# Mutations in a minibinder against a Mitsuokella multacida cation transporter

The target is a cation transporter from Mitsuokella multacida, or possibly one domain of it.

Target sequence: MRALFASGKVPELPAAAGAREEVLPSGAEVETIPVPEPHAERKPAPAAETLPQRSYRIEVDCANCANLMEQAANKVDGVKHAAINFMMQEMKVEFERDADQQSVMERVREACKKIEDDCEIYI

Starting binder sequence: SRRERIRRKLARVMRRNMGFPEDYTEEHLTEEALRRQERIIFQRMMMFLRLYLRARREGDEENTRMYRNAYLDHRLMLMFVRELLQ

This is the structural model for those sequences.
Amino acid sequence: MRALFASGKVPELPAAAGAREEVLPSGAEVETIPVPEPHAERKPAPAAETLPQRSYRIEVDCANCANLMEQAANKVDGVKHAAINFMMQEMKVEFERDADQQSVMERVREACKKIEDDCEIYI
Amino acid sequence: SRRERIRRKLARVMRRNMGFPEDYTEEHLTEEALRRQERIIFQRMMMFLRLYLRARREGDEENTRMYRNAYLDHRLMLMFVRELLQ
Repeated sequence: MRALFASGKVPELPAAAGAREEVLPSGAEVETIPVPEPHAERKPAPAAETLPQRSYRIEVDCANCANLMEQAANKVDGVKHAAINFMMQEMKVEFERDADQQSVMERVREACKKIEDDCEIYI
Repeated sequence: SRRERIRRKLARVMRRNMGFPEDYTEEHLTEEALRRQERIIFQRMMMFLRLYLRARREGDEENTRMYRNAYLDHRLMLMFVRELLQ
């Protein structure tokens, strides 16, 4: 079973357009086209210590919607930092030290559903 | 079911990205339609990747973001199509 998804691997770009491996022979890795980097607009918050954090499976089918949901999640009280990995369909949330994680995530989900009512966060 | 959920999501995303009308539903996703759309979605995904790389190289932040989002949307659609074709 291919590991990328339940049913199979997303084929890389057809190597035909740049089929040759410009990088010294990386073999099967030619199918690895760098996923465009999510904007690296931010370095990780330099603050701190290890705060409690959790990853949540999500469902979102619009990359722009995912960006807006990430922004909304970051504004919720109790969230120190939130990031969505669109291709993995996953949200990682770092909580403030004393946050009630269940309550915070319920508010995060509510905020995200105002942006895209078909989205889901599995708390 | 998971396949039914994927079919509904794919129809919605295709209406959003591919210009299909609002009455296009998962019922229109026959195997033949999926195979045709696989090729079209792949070609569009490649186009947006090239546009993204060019915009990024030129420092065009607005187009970089726009083309990245389009690329990711098409990559997700392609994954759905291929899952349904298995």

Every structure here is predicted, and every binding outcome is inferred from those predictions rather than measured.

Step 1. The starting binder is the first template, the best design so far, on which each mutation is made. Asparagine 69 to aspartate alters a helix 3 residue that rests against target Ala63 and Asn64 and hydrogen-bonds to target Asn67. The variant is predicted to bind worse and has no reliable placement on the target. Aspartate keeps the shape but adds a charge and cannot donate a hydrogen bond, and either difference could matter.

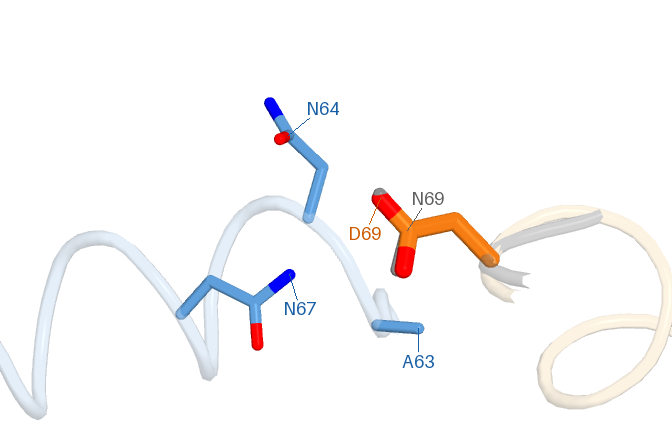
Asparagine 69 to aspartate, overlaid on the template's pose, with the old side chain gray, the new one orange, and target Ala63, Asn64 and Asn67 blue. The close-ups each come from a single predicted structure, whose polar contacts are dashed; the text follows the consensus of the predictions, so the two can differ.

Step 2. Lysine 9 to glutamate reverses a charge in helix 1, where the lysine lies against target Glu59 and forms a salt bridge with it. Predicted affinity falls, and the bound arrangement becomes uncertain. The likely cause is that an attraction between opposite charges gives way to repulsion between two carboxylates.

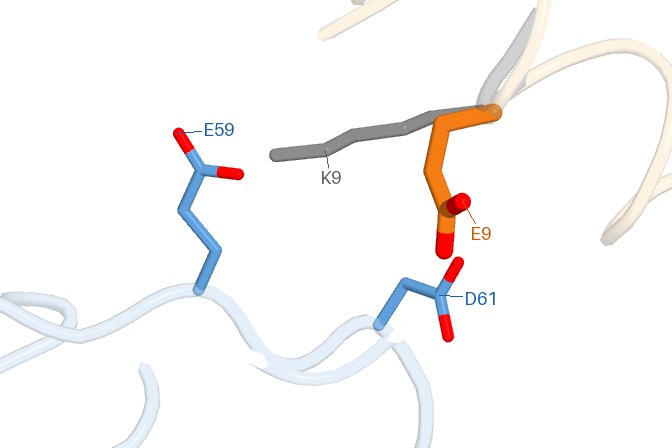
Lysine 9 to glutamate on the template's pose, near target Glu59 and Asp61.

Step 3. Leucine 76 to methionine changes a helix 3 residue touching target Asp61 and Phe86. This is predicted to weaken binding, and no dependable complex emerges. Both side chains are hydrophobic, but branched leucine may fit the aromatic ring better than flexible methionine, which loses more freedom when held in place.

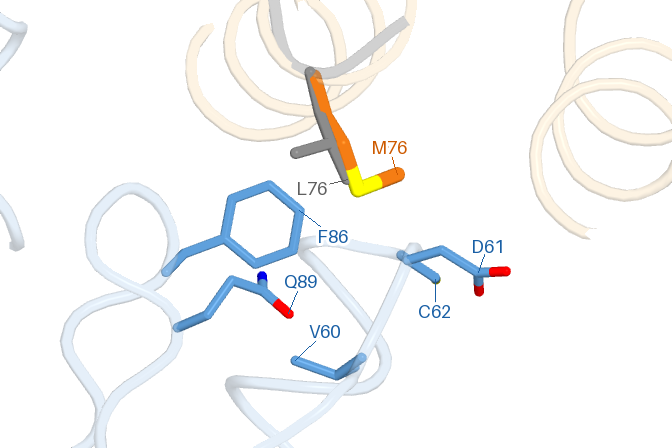
Leucine 76 to methionine on the template's pose, with target Asp61, Phe86 and their neighbors.

Step 4. Aspartate 73 to alanine trims a helix 3 side chain that hydrogen-bonds to the backbone of target Ala63. The mutant is predicted to bind worse, with its position on the target unresolved. A methyl group cannot accept a hydrogen bond, so the binder probably loses an anchor.

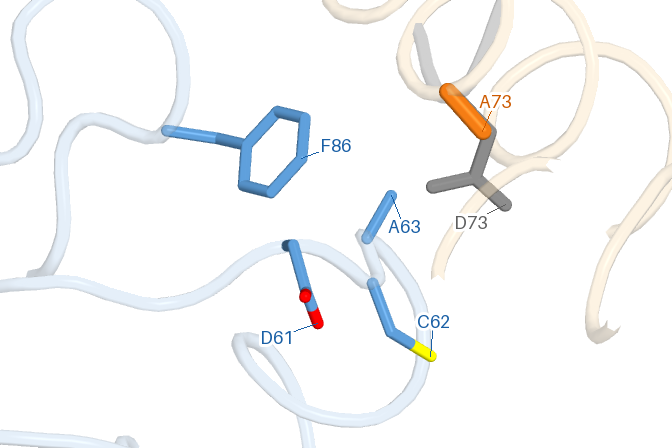
Aspartate 73 to alanine on the template's pose, beside target Cys62 and Ala63.

Step 5. Methionine 79 to tyrosine puts an aromatic ring where helix 3 meets target Met87. Predicted affinity falls, and the modelled complex is too uncertain to show new contacts. Two methionines can mold to one another, whereas a broad, rigid ring may not fit the same space.

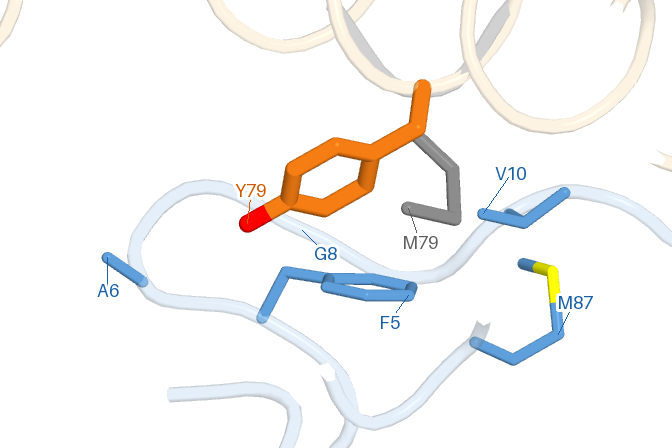
Methionine 79 to tyrosine on the template's pose, with target Phe5, Val10 and Met87.

Step 6. Valine 13 to histidine replaces a small helix 1 residue in contact with target Asp61. The mutation is predicted to weaken binding and leaves no trustworthy pose. Histidine's stiff, polar ring may be a poor match for a spot that a nonpolar side chain occupies in the template.

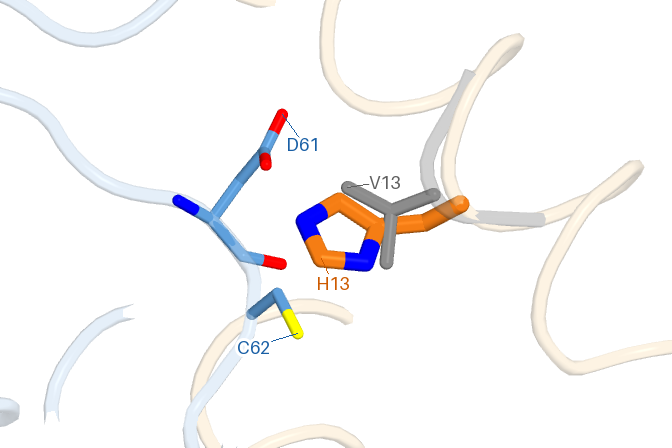
Valine 13 to histidine on the template's pose, next to target Asp61 and Cys62.

Step 7. Aspartate 73 to asparagine makes the partner of the target's Ala63 backbone neutral while keeping its size. This variant is predicted to bind worse and cannot be placed with confidence. Asparagine can still accept a hydrogen bond, which suggests that the charged carboxylate, generally a stronger acceptor, matters here.

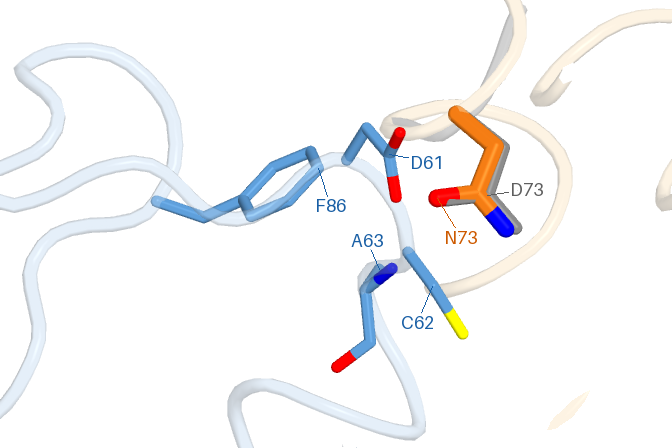
Aspartate 73 to asparagine on the template's pose, near target Cys62 and Ala63.

Step 8. Glutamate 83 to serine shortens a residue late in helix 3 that has no consistent contact with the target. Predicted affinity falls, and the binder's placement is in doubt. The contacts do not explain this, though serine's lower tendency to form helices could contribute.

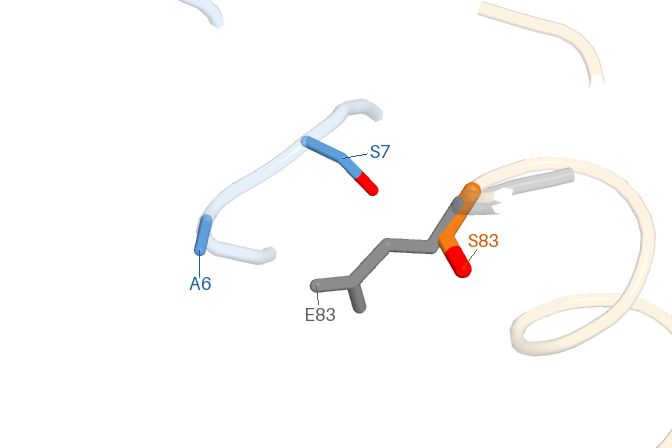
Glutamate 83 to serine on the template's pose, with target Ala6 and Ser7.

Step 9. Aspartate 73 to glutamine offers a longer, neutral side chain in place of the one bonded to the target's Ala63 backbone. It is predicted to weaken binding, without a credible bound structure. Glutamine lacks the charge, and its extra carbon may carry the amide past the spot where the bond can form.

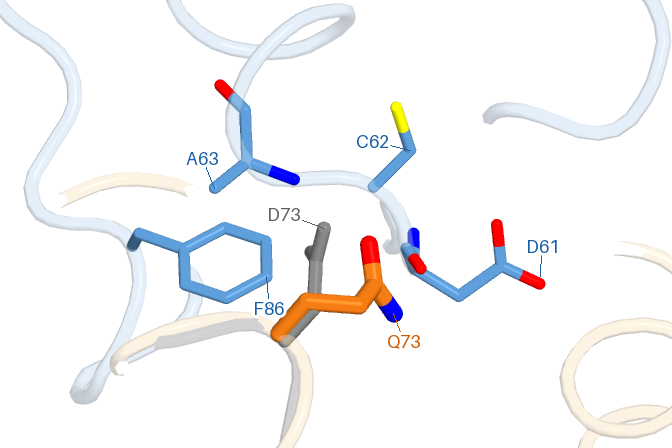
Aspartate 73 to glutamine on the template's pose, alongside target Ala63 and Phe86.

Step 10. Aspartate 73 to leucine exchanges the same hydrogen-bond partner of target Ala63 for a similarly branched hydrocarbon. The design is predicted to bind worse, and its contacts cannot be read reliably. Since alanine, asparagine, glutamine and leucine all fall short, the position seems to need both aspartate's short reach and its charge.

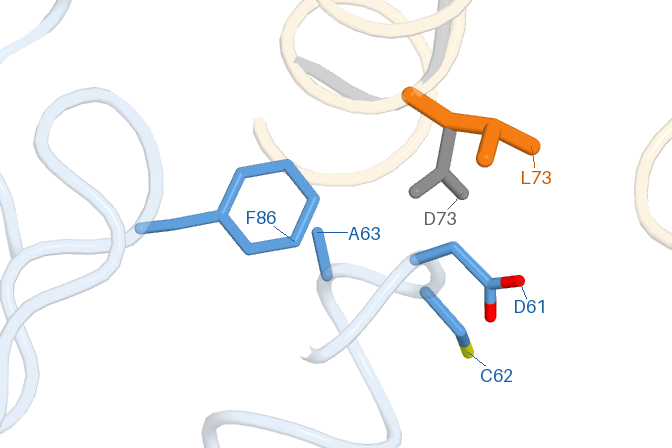
Aspartate 73 to leucine on the template's pose, with target Asp61, Ala63 and Phe86.

Step 11. Arginine 68 to glutamine changes a helix 3 residue that lies along target Pro36, Glu37 and Pro38 and hydrogen-bonds to the Glu37 backbone. Predicted affinity is about the same, so the template keeps its arginine. The binder shifts, and glutamine touches only Pro36. Arginine's extra contacts with this loop apparently add little, a reminder that a modelled hydrogen bond need not be an important one.

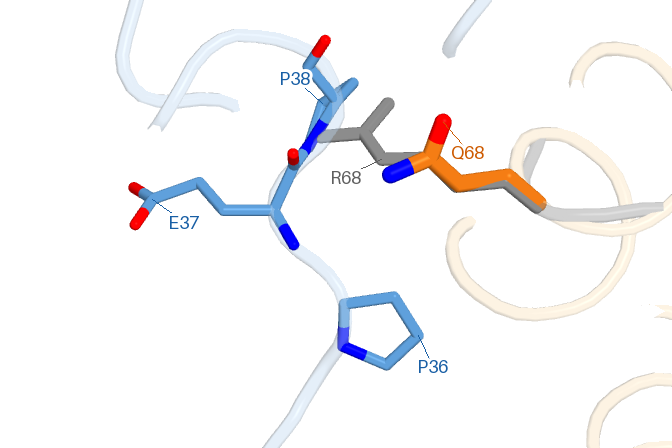
Arginine 68 to glutamine near target Pro36, Glu37 and Pro38, with the template overlaid on the new pose.

Step 12. Glutamine 86 to alanine alters the binder's C-terminal residue, which has no regular partner on the target. The variant is predicted to bind about as well, and the starting design remains the template. Although the pose moves, alanine also makes no lasting contact, as expected for a position outside the interface.

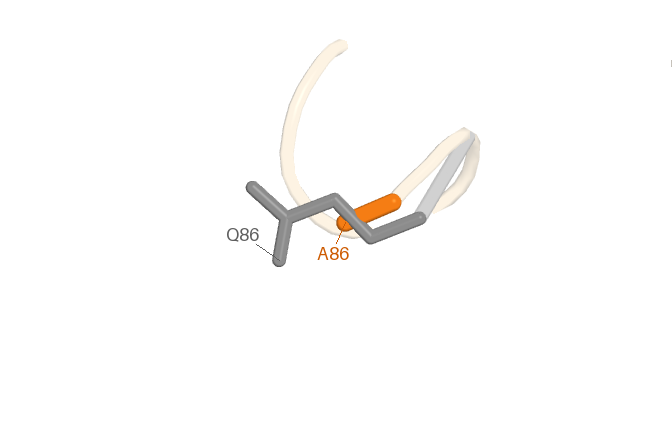
Glutamine 86 to alanine, with the template overlaid on the new pose and no target residue near enough to draw.

Step 13. Arginine 12 to tyrosine replaces a helix 1 residue that forms salt bridges with target Asp61 and Asp118 and leans on the latter. Predicted affinity falls, and no well-defined complex results. A neutral ring cannot pair with two carboxylates as arginine does, so the lost charge is a likely cause.

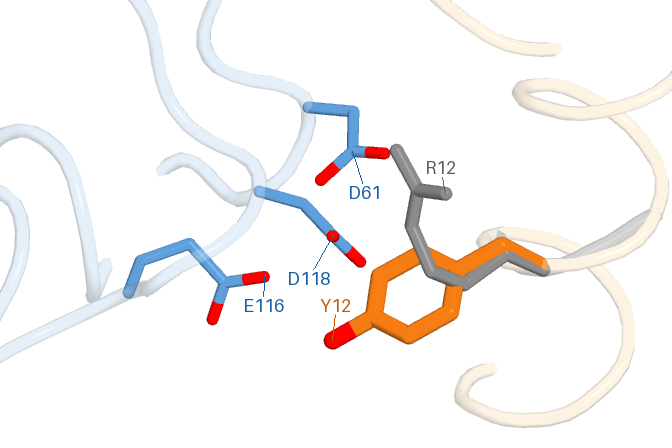
Arginine 12 to tyrosine on the template's pose, with target Asp61, Glu116 and Asp118.

Step 14. Valine 13 to methionine lengthens the helix 1 side chain that touches target Asp61. The variant is predicted to bind far better and becomes the template. Methionine still meets Asp61, while the binder repositions and its Lys9 stops resting against target Glu59. The contacts alone do not explain so large a gain. Methionine favors helices more than valine does, and it may bend to fit the target in a way that neither valine nor histidine can.

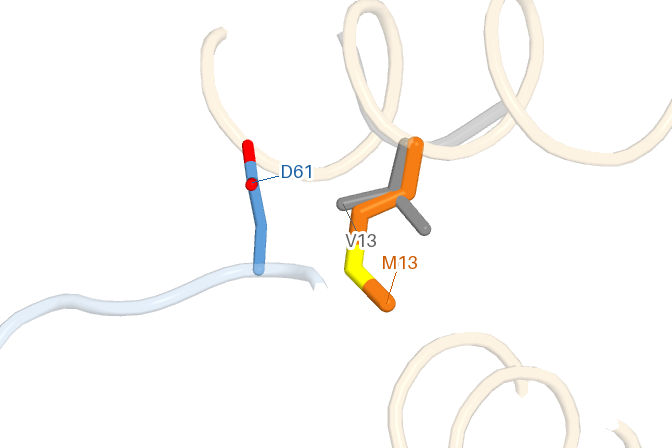
Valine 13 to methionine beside target Asp61, with the previous template overlaid on the new pose.

Step 15. Asparagine 17 to histidine, one helical turn beyond the binder's Met13, changes a residue with no persistent target contact. The mutation is predicted to strengthen binding and joins Met13 in the template. Histidine hydrogen-bonds to the backbone of target Asp61 and sits against target Cys62, probably extending the hold of helix 1 on this loop. As the pose adjusts, binder Lys9 gains a hydrogen bond to the target's Val60 backbone and a salt bridge with Asp61, which may also help. Meanwhile, binder Arg16 loses its bridge to Asp61, and binder Arg5 approaches the like-charged target Arg57.

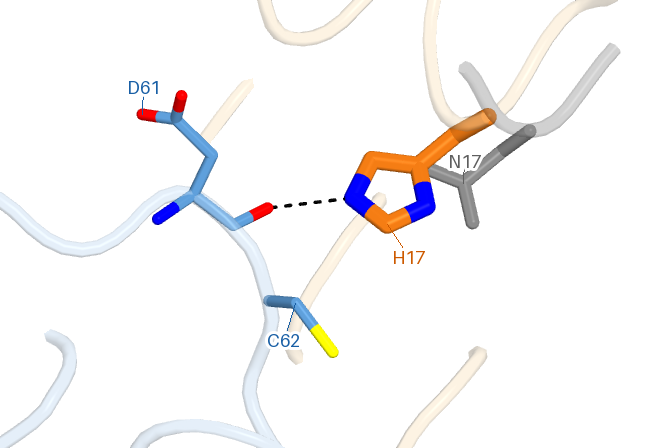
Asparagine 17 to histidine, with target Asp61 and Cys62.

Step 16. Arginine 16 to tyrosine alters a helix 1 residue that now lies against target Asp61 and Cys62 and forms a salt bridge with target Glu116. Predicted affinity falls sharply, and the binder has no convincing placement. As at position 12, this acidic surface seems to favor a flexible, positive side chain over a neutral ring.

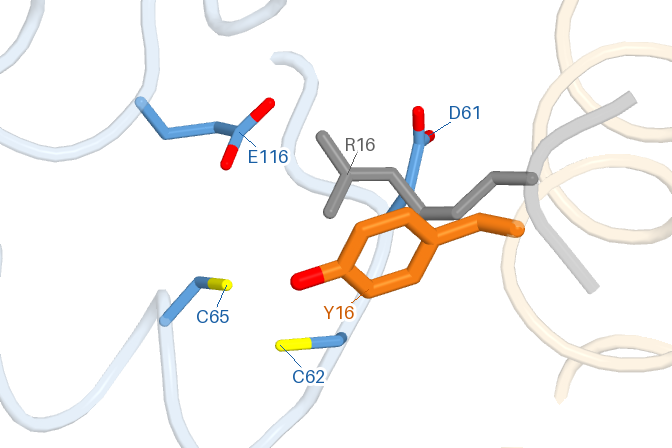
Arginine 16 to tyrosine among target Asp61, Cys62, Cys65 and Glu116.

Step 17. Phenylalanine 42 to tyrosine adds a hydroxyl to a helix 2 residue that does not regularly reach the target. Predicted affinity is essentially unchanged, and the mutation is not carried forward. In the shifted pose, tyrosine touches target Val30, but that contact seems to contribute little.

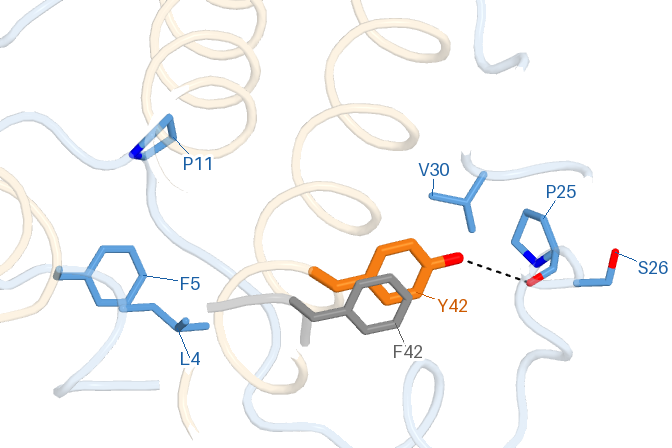
Phenylalanine 42 to tyrosine, with target Pro25, Ser26, Val30 and nearby residues.

Step 18. Tyrosine 71 to phenylalanine removes the hydroxyl from a helix 3 ring that rests on target Val35 in the current template. This design is predicted to bind worse. The ring still meets Val35, but the pose changes and binder Lys9 no longer lies against target Gln89. The local contacts offer no explanation, so the hydroxyl may act indirectly, through how the binder sits.

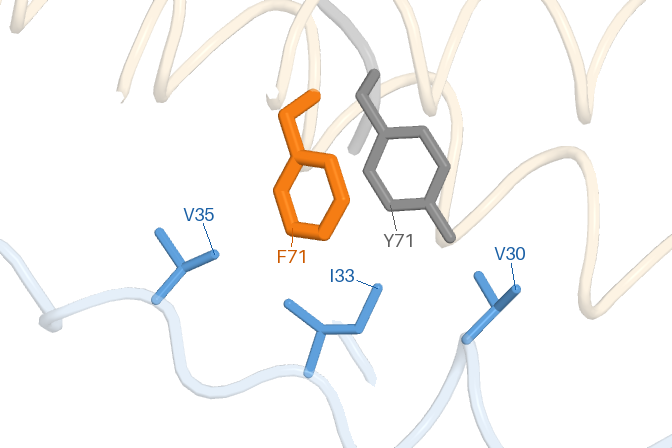
Tyrosine 71 to phenylalanine near target Val30, Ile33 and Val35.

Step 19. Lysine 9 to arginine changes a residue that now forms a salt bridge with target Asp61, hydrogen-bonds to the target's Val60 backbone, and both touches and hydrogen-bonds to target Gln89. Predicted affinity rises, and the variant becomes the template. Arginine lies against target Glu59 and Asp61 and forms salt bridges with both, keeping the Gln89 hydrogen bond but not the one to Val60. Its broad, positive guanidinium group probably spans the two acids better than lysine can, which also fits the result with glutamate. The pose shifts too: binder Arg5 leaves target Arg57 and pairs with Glu59, binder Arg12 settles against target Asp118, and binder Leu76 loses contact with target Met87.

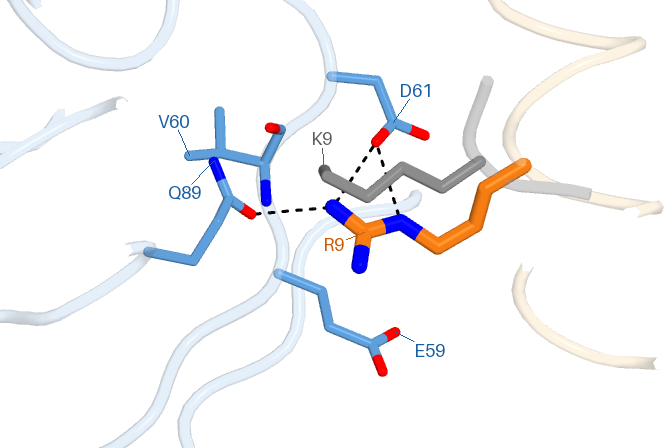
Lysine 9 to arginine, with target Glu59, Val60, Asp61 and Gln89.

The best design overall combines valine 13 to methionine, asparagine 17 to histidine and lysine 9 to arginine. It is predicted to bind far better than the start, and its interface is modelled with confidence.

Final binder sequence: SRRERIRRRLARMMRRHMGFPEDYTEEHLTEEALRRQERIIFQRMMMFLRLYLRARREGDEENTRMYRNAYLDHRLMLMFVRELLQ

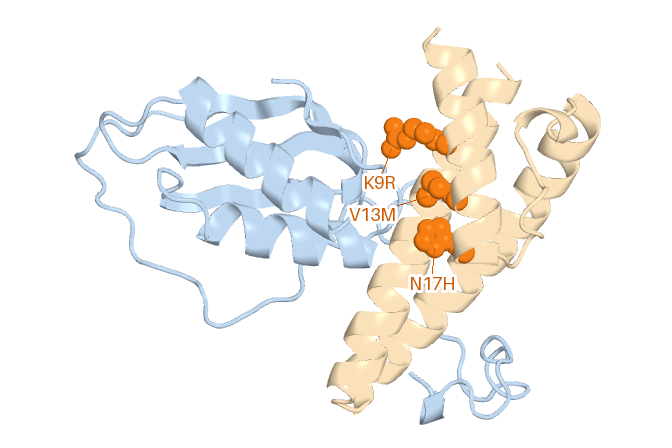
The whole final complex, with the target pale blue, the binder pale orange and the side chains that differ from the start as orange spheres.

The predictions favor a binder whose helix 1 presents long, positive side chains to the target's acidic patch of Glu59, Asp61, Glu116 and Asp118. Arginines at binder positions 5, 9, 12 and 16 fill this role, although position 5 is never varied. Among them, flexible methionine at 13 gives the largest predicted gain, and histidine at 17 reaches the backbone of the target's Asp61 loop.

On helix 3, the predictions favor short polar side chains beside a hydrophobic patch. Binder Asn69 hydrogen-bonds to target Asn67, and binder Asp73 to the target's Ala63 backbone. Binder Leu76 and Met79 cover target Phe86 and Met87, as does the untested Leu72, while tyrosine is preferred to phenylalanine at binder position 71. Binder positions 42, 68 and 86 each tolerate the one substitution tried.

The binder changes to avoid, according to these predictions, are a negative charge at 9 or 69, tyrosine at 12, 16 or 79, histidine at 13, methionine at 76, serine at 83, and replacing the aspartate at 73.